An exposed phenylalanine juts from a helix of the target, a LuxR-family regulatory protein from Enterobacterales, beside a hydrophobic patch rimmed with charged residues. The starting nanobody lies across this surface. All structures here are computed, and every statement about binding is a prediction drawn from a modeled interface, not a measurement.

Target sequence: MKPFYINNLPAYYRLFPKLSKREIEILSMSCAGLDRNEIAIELNISVHTVNNHFNNAVTKYELKSLCKLKALFYFVINESRANSADGLSE

Starting nanobody: QLQLVESGGGLVQAGGSLRLSCTASGSTEIMGWFRQGPGKEREFVAYIIVKTGLRYYADSVKGRFTISRDNAKNTLYLQMNSLKSEDTAVYYCAAIDDSESSEAVWGKGTRVTVSS

Predicted starting complex, target first:
């Protein structure tokens, strides 16, 4: 499995203006299938910090759950050809 | 299960306006419009978060298109103004429902043709 990274960060900011860079990163990794521990290792931060980023992002969008925020992120990014999975999109 | 039915597509002259509708058969949390032009990949147009009314647009349509929703009718709208030939596409309604499943549901699409 190759490392995950974001190719077109400015496009993500235009689609999700309330999200920070870190929030975009963790959502992209989560949508690519990384769990919270894997995300924490990749970003060299604690799992608590990953959880805080997810919670902040969910609150900003007032969605029912992280699962719904991930669905929105995948839905918009994948279908807008922003390629959040960085060469893993189909 | 959730069903989406689009309507309102047609032939329109450049500079004209058209309003698309999409009626959902059940509760939704997120709704949006996507389009696929001739020989192109499907692209995002706009989405709305049903609970809050937060709306976002692709740069190519910002200022010309308006997404809205009538909660009582469970109907999503796309008002398209100042239409250009590049807006020619099949427009799809899509939604993420209230269920624990987060899979998107797609309508069958409505065709919009913008002539010069």
């Amino acid at each position: 499995m190759k490392p995950f990274y974001i190719n077109n960060l400015p496009a993500y900011y235009r689609l999700f203006p309330k999200l920070s860079k870190r929030e975009i990163e963790i959502l992209s990794m989560s949508c690519a299938g990384l769990d919270r521990n894997e995300i924490a290792i990749e970003l060299n931060i604690s799992v608590h910090t990953v959880n805080n980023h997810f919670n902040n992002a969910v609150t900003k969008y007032e969605l029912k759950s992280l699962c719904k925020l991930k669905a929105l992120f995948y839905f918009v990014i994948n279908e807008s050809r922003a390629n959040s999975a960085d060469g893993l999109s189909e | 299960q959730l069903q989406l039915v689009e309507s309102g597509g047609g032939l329109v002259q450049a500079g004209g306006s058209l309003r698309l509708s999409c009626t959902a058969s059940g509760s939704t949390e997120i709704m949006g419009w996507f389009r696929q032009g001739p020989g192109k990949e499907r692209e995002f147009v706009a989405y709305i978060i049903v609970k809050t009314g937060l709306r976002y647009y692709a740069d190519s349509v910002k200022g010309r298109f308006t997404i809205s929703r009538d909660n009582a009718k469970n109907t999503l709208y796309l008002q398209m103004n100042s239409l250009k030939s590049e807006d020619t596409a099949v427009y799809y309604c899509a939604a993420i429902d209230d269920s624990e499943s987060s899979e998107a549901v797609w309508g069958k699409g409505t065709r919009v043709t913008v002539s010069s």

Numbering is sequential along each chain, not by an antibody scheme. That phenylalanine is target Phe75, and the patch includes Leu15, Tyr61, Leu63 and Leu72. Each round makes substitutions in the template, the best binder so far.

Were the binder to take on Ile49Phe + Ser102Tyr, the predicted result would be weaker binding. In the template, Ile49 rests against target Tyr61 and Leu63, while Ser102 only grazes target Cys67, Lys68 and Ala71. The variant cannot be placed reliably, so crowding by either new ring is only a guess.

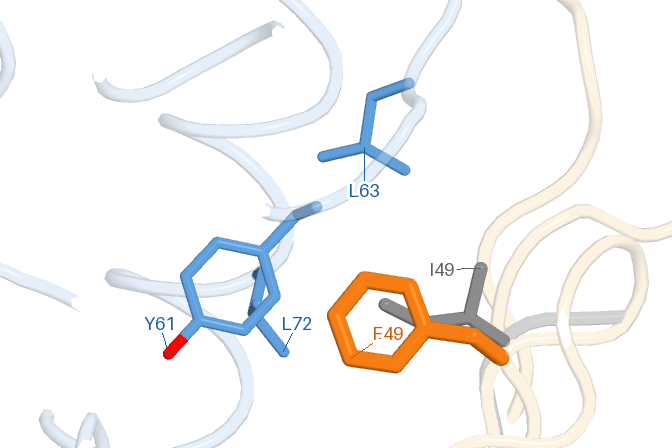
Ile49Phe, with the old side chain in gray, the new one in orange, and target Tyr61, Leu63 and Leu72 in blue. These views use one predicted model apiece and draw its polar contacts as dashes; the description keeps to bonds found in a majority of the models.

Tyr56Val + Ser102Thr is predicted to leave the binder holding the target far more tightly. Tyr56 lies on target Pro17 and Tyr61; the smaller valine touches Leu15 and Pro17. Binder Tyr47 now packs against target Tyr61 and hydrogen-bonds to it, suggesting that the old ring was in its way. Thr102 settles on target Cys67, and binder Glu29 gains a salt bridge to target Lys68. Both substitutions enter the template.

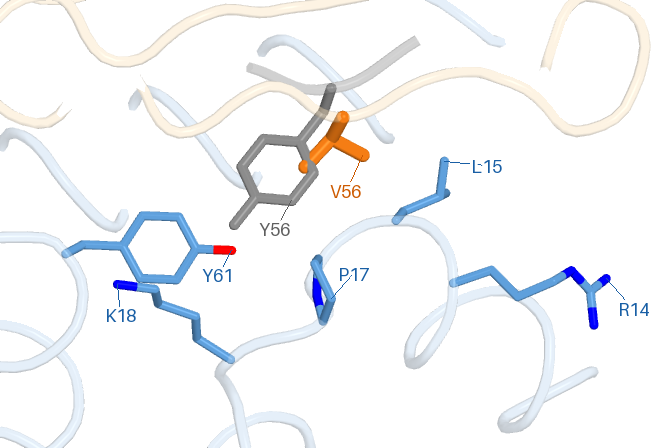
Tyr56Val beside target Leu15, Pro17 and Tyr61.

If the binder undergoes Ile30Lys + Lys51Arg, the complex is expected to form far less readily. Ile30 sits on target Leu63 and Leu72, whereas Lys51 hardly reaches target Glu62. No dependable structure emerges, but pushing a charge against leucines is the likelier problem.

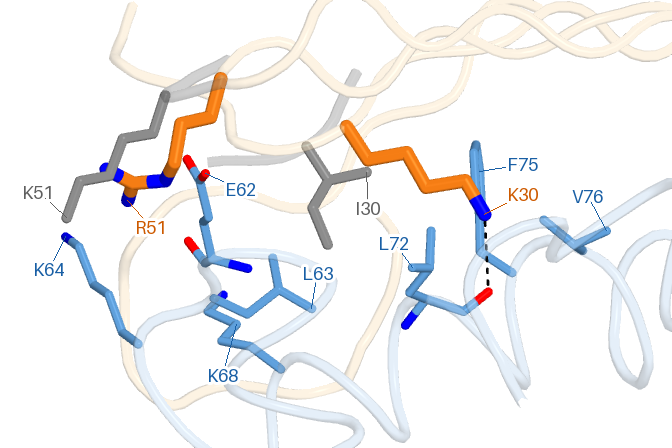
Ile30Lys + Lys51Arg near target Glu62, Leu63 and Leu72.

As a result of Tyr47Gly + Asp97Tyr, much predicted affinity is lost. Tyr47 hydrogen-bonds to target Tyr61 and the Leu15 backbone while covering Leu72 and Val76; Asp97 makes a backbone hydrogen bond with target Lys68. The variant's placement is again uncertain, but glycine can supply neither the ring nor the hydroxyl.

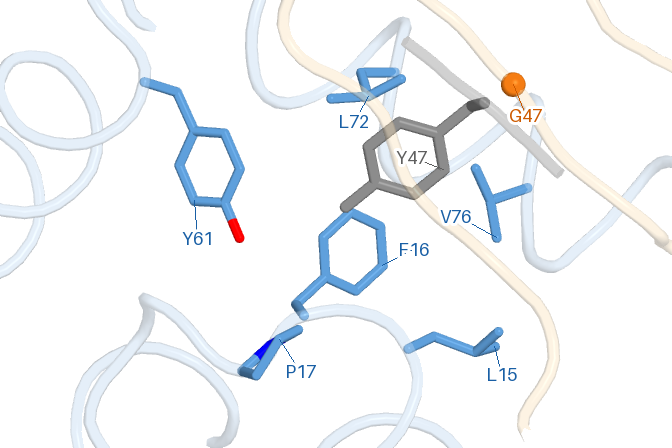
Tyr47Gly among target Leu15, Tyr61, Leu72 and Val76.

In models of the complex, the Gly32Val + Asp98Tyr variant binds less favorably than the template. Position 32 makes no lasting target contact either way. At 98, the backbone hydrogen bond moves from target Lys64 to Lys68, and Lys68 loses its links to binder Glu29 and Ser99. Some new packing appears elsewhere, apparently too little to pay for the disturbed polar network.

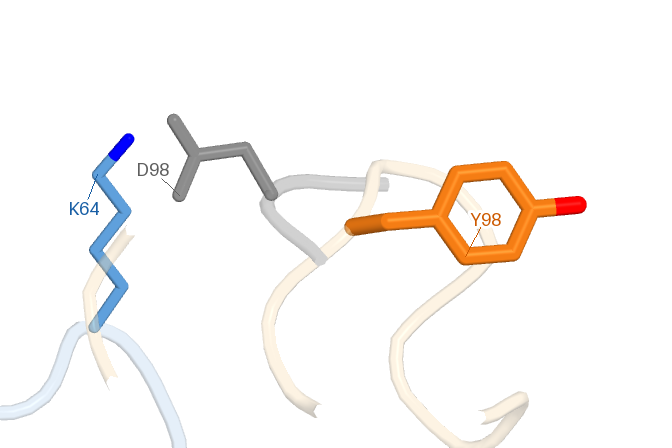
Asp98Tyr beside target Lys64.

For Leu54Trp + Ile96Val, the prediction reads affinity-reducing. Trp54 keeps the leucine's contacts with target Lys18 and Tyr61 and adds Pro17. Val96 stays on target Ala71 but trades Lys68 for Phe75. The cost may lie elsewhere, since binder Glu29 loses both its packing on target Leu63 and its salt bridge.

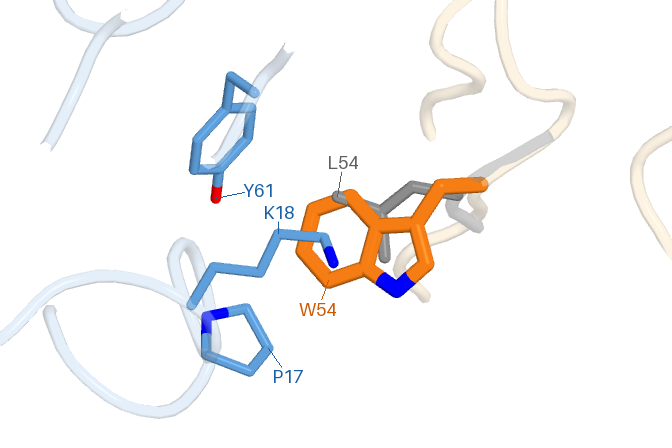
Leu54Trp with target Pro17, Lys18 and Tyr61.

Were the template to take on Tyr47Asn + Ile49Leu, the result would be a large loss of predicted binding. Asn47 merely brushes target Leu72, Phe75 and Val76, and the tyrosine's hydrogen bonds disappear. Leu49 keeps target Tyr61 but shifts from Leu63 to Leu72. Asparagine is polar, yet seems too short to reach the tyrosine's partners or cover the hydrophobic surface beneath.

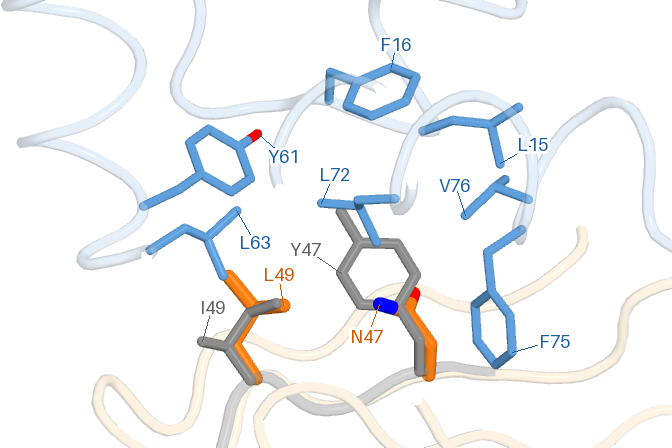
Tyr47Asn + Ile49Leu among target Leu15, Tyr61, Leu63 and Leu72.

Tyr47Trp + Thr52Glu probably leaves the modeled binder much less tightly bound. Trp47 packs broadly on target Phe16, Tyr61, Leu72 and Val76 but makes none of the tyrosine's hydrogen bonds, so bulk alone looks insufficient. Thr52 touches target Glu62; a glutamate there gains a salt bridge to target Lys18 but also sets its negative charge beside Glu62. Either substitution could do the harm.

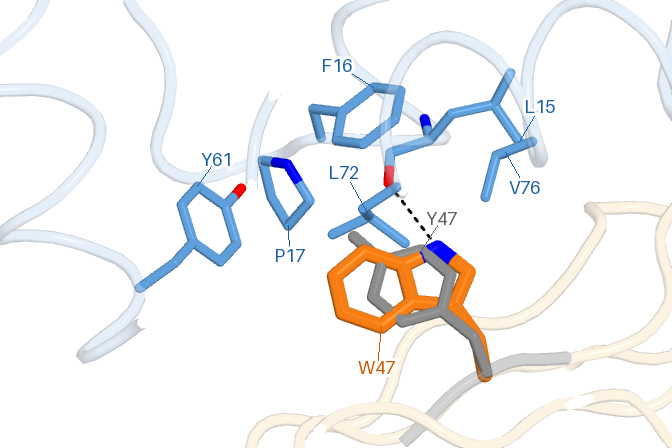
Tyr47Trp among target Phe16, Tyr61, Leu72 and Val76.

If the binder undergoes Ile49Trp + Asp98Glu, its complex is predicted to form much less readily. Trp49 retains target Tyr61 and Leu63 and adds Leu72. Glu98, however, gives up the backbone hydrogen bond to target Lys64 and only skims Lys68, while binder Glu29 comes away from target Leu63 and Lys64. The large indole may be wedging this edge open.

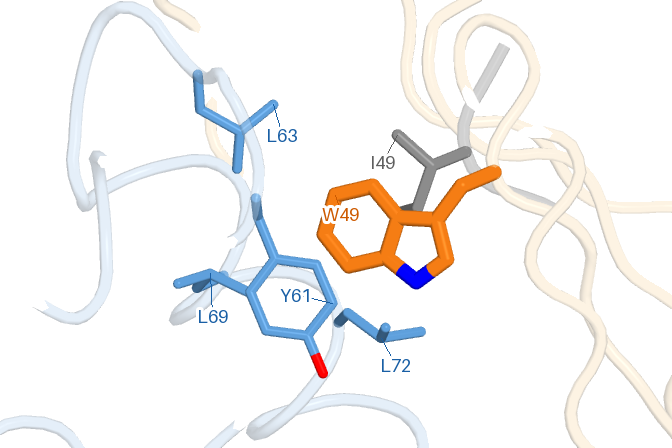
Ile49Trp with target Tyr61, Leu63, Leu69 and Leu72.

As a result of Thr52Lys + Asp97Glu, predicted affinity is gained. Where threonine simply touches target Glu62, Lys52 forms a salt bridge with it, hydrogen-bonds to the target's Lys60 backbone and lies along its Lys18 and Tyr61. Glu97 preserves the backbone bond to target Lys68, and binder Asp98 gains a salt bridge to target Lys64. Better charge pairing is a plausible explanation, and both substitutions are carried forward.

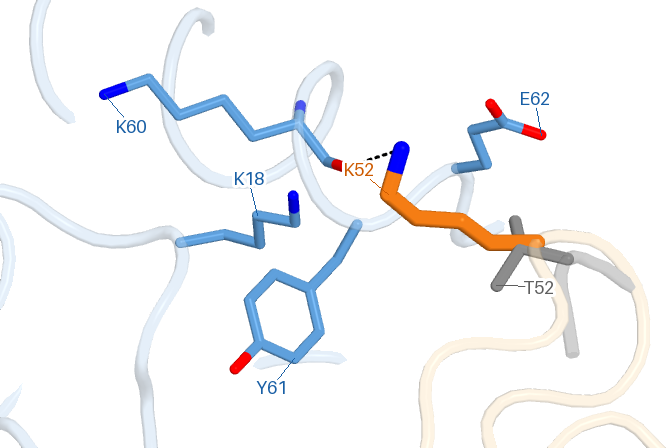
Thr52Lys near target Lys18, Lys60, Tyr61 and Glu62.

In the modeled complex, the Leu54Tyr + Ala94Phe variant binds more favorably than the template. The partners are unchanged: target Lys18 and Tyr61 for position 54, and target Phe75 for 94. The new rings presumably cover them more fully, although binder Phe34 moves from target Phe75 to Ser80 and binder Lys52 loses its backbone partner. This becomes the template.

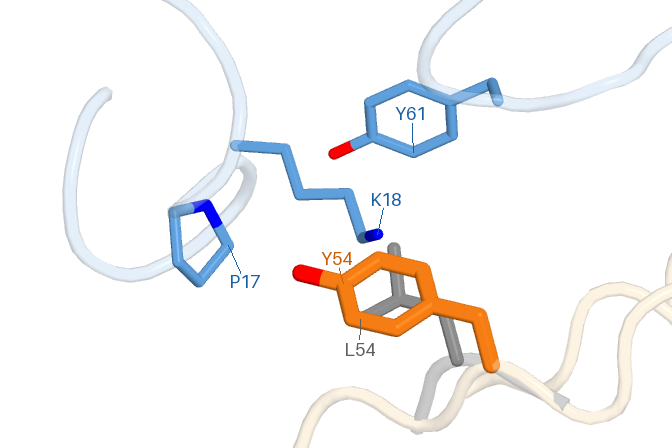
Leu54Tyr with target Pro17, Lys18 and Tyr61.

For Tyr54Trp + Ser101Gly, the computed verdict is strongly affinity-reducing. Trp54 adds target Lys60 to the tyrosine's contacts, but binder Tyr47 loses its hydrogen bond to target Tyr61. Gly101 keeps the backbone bond to target Lys68, though it may loosen the loop. Tryptophan at 54 has now appeared in two losing pairs, which suggests it is too large.

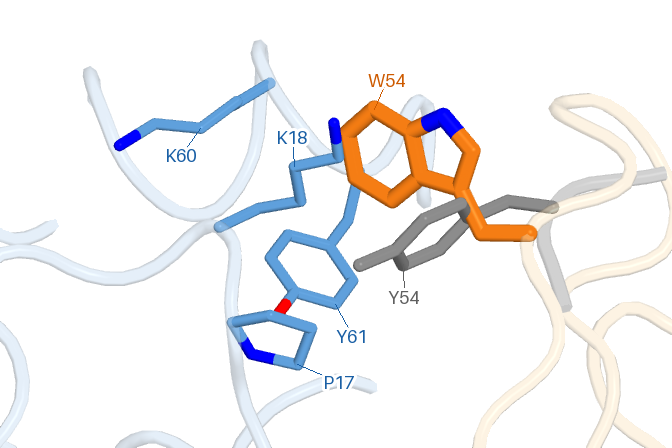
Tyr54Trp with target Pro17, Lys18, Lys60 and Tyr61.

Were the binder to take on Val56Tyr + Ser101Asn, predicted binding would fall sharply. Asn101 holds the same backbone bond to target Lys68 as serine. The restored Tyr56 exchanges target Leu15 for Tyr61, and binder Tyr47 and Tyr54 both lose contact with that ring. The binder's tyrosines appear to compete for one partner.

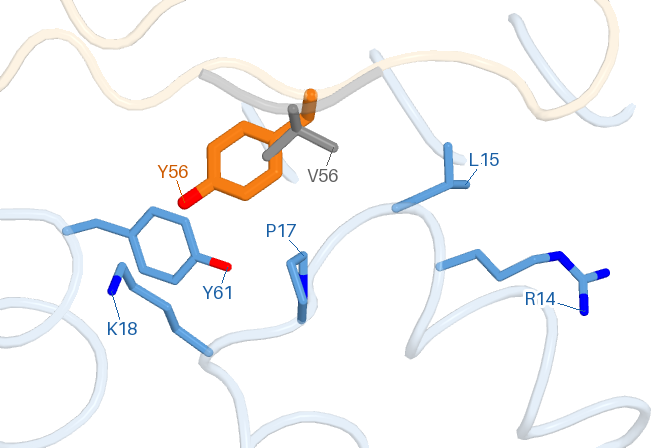
Val56Tyr beside target Leu15, Pro17 and Tyr61.

Val56Tyr + Thr102Asn is expected to leave the binder far less tightly bound. Asn102 keeps target Cys67 but loses Ala71, and binder Glu29 loses its salt bridge. Again Tyr56 takes up target Tyr61 and binder Tyr47 lets go of it. Seeing this with a different companion substitution strengthens the case against tyrosine at 56.

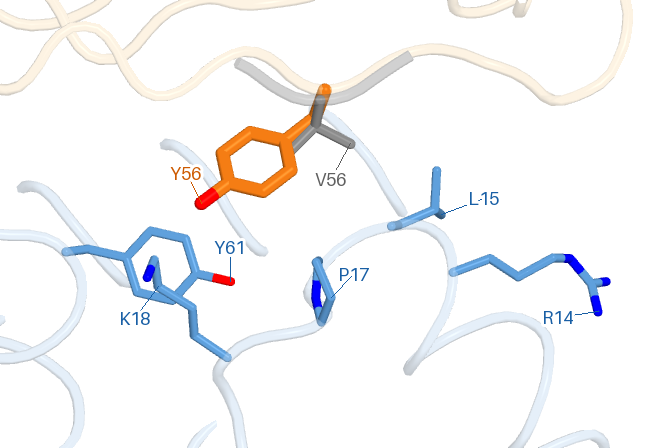
Val56Tyr with target Arg14, Leu15, Pro17, Lys18 and Tyr61.

If the binder undergoes Phe94Ala + Ala104Thr, the complex is predicted to form far less readily. Both positions still touch target Phe75, but their neighbors rearrange: binder Ile30 and Phe34 move onto that ring, binder Trp106 leaves it, and binder Ile96 leaves target Leu72. Either the lost aromatic surface or the branched, polar threonine could spoil the fit.

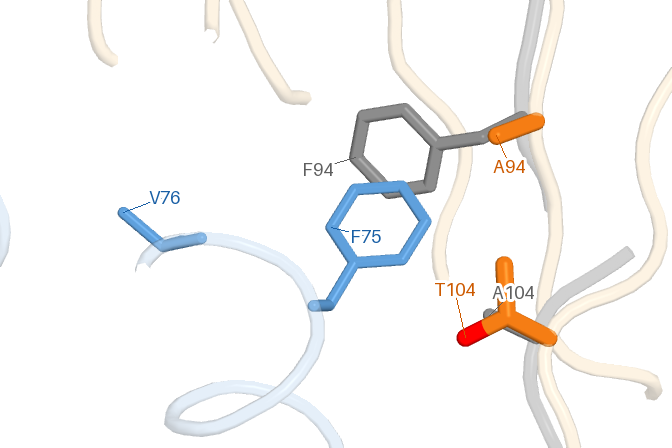
Phe94Ala + Ala104Thr beside target Phe75 and Val76.

As a result of Thr102Asn + Ala104Pro, computed affinity is lost. Asn102 stays on target Cys67 and trades Ala71 for a hydrogen bond to Lys68, which loses its salt bridge with binder Glu29. Pro104 touches target Phe75 as alanine does. The exchange at Lys68 may be a poor one, or proline may strain the loop; the contacts do not settle it.

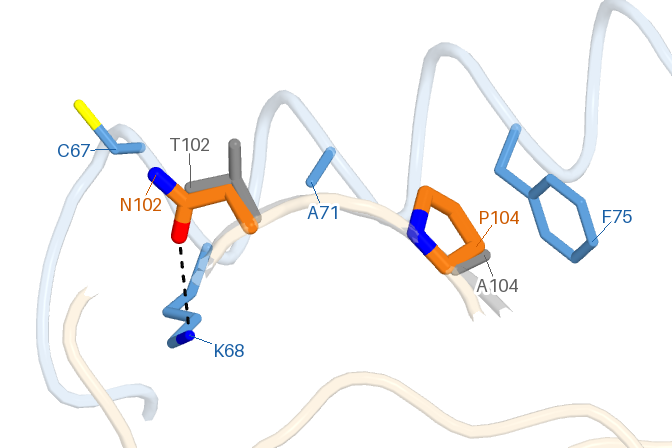
Thr102Asn + Ala104Pro near target Cys67, Lys68, Ala71 and Phe75.

The best design overall carries Thr52Lys + Leu54Tyr + Tyr56Val + Ala94Phe + Asp97Glu + Ser102Thr. Its interface is modeled with confidence, and it is predicted to bind far better than the starting nanobody.

Final sequence: QLQLVESGGGLVQAGGSLRLSCTASGSTEIMGWFRQGPGKEREFVAYIIVKKGYRVYADSVKGRFTISRDNAKNTLYLQMNSLKSEDTAVYYCFAIEDSESTEAVWGKGTRVTVSS

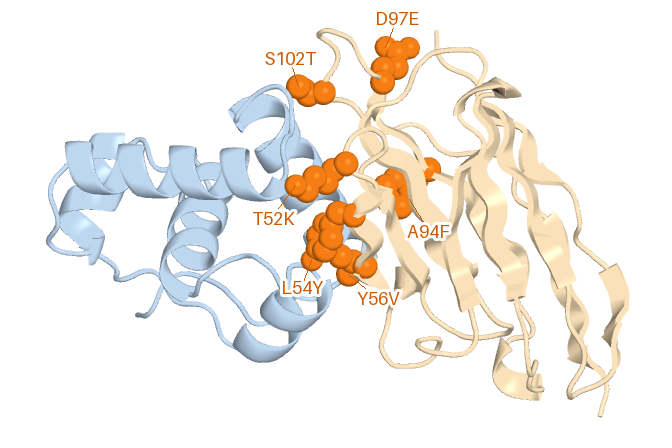
The whole final complex, with the target in pale blue, the binder in pale orange and the side chains that differ from the start as orange spheres.

Because substitutions come in pairs, preferences at single positions remain inferences. The predictions favor an interface organized around target Tyr61 and Phe75. At Tyr61, they favor a tyrosine at binder position 47, for both ring and hydroxyl, with a small hydrophobic residue at 56 to leave it room, isoleucine at 49 and tyrosine at 54. Around Phe75, they favor binder Phe94 and Trp106 with a small alanine at 104, while binder Ile30 and Ile96 cover target Leu72 and binder Thr102 meets target Cys67 and Ala71.

At the rim, they favor complementary charges: binder Lys52 against target Glu62, binder Glu29 against target Lys68, and an undisturbed binder loop from 97 to 101 making backbone hydrogen bonds to that lysine. They disfavor a positive charge at binder position 30, an acid at 52, aromatic rings at 49 or 56, and tryptophan at 47 or 54. Extra contact from a bigger side chain tends not to pay when it costs a neighbor its hold on target Tyr61, Lys64 or Lys68.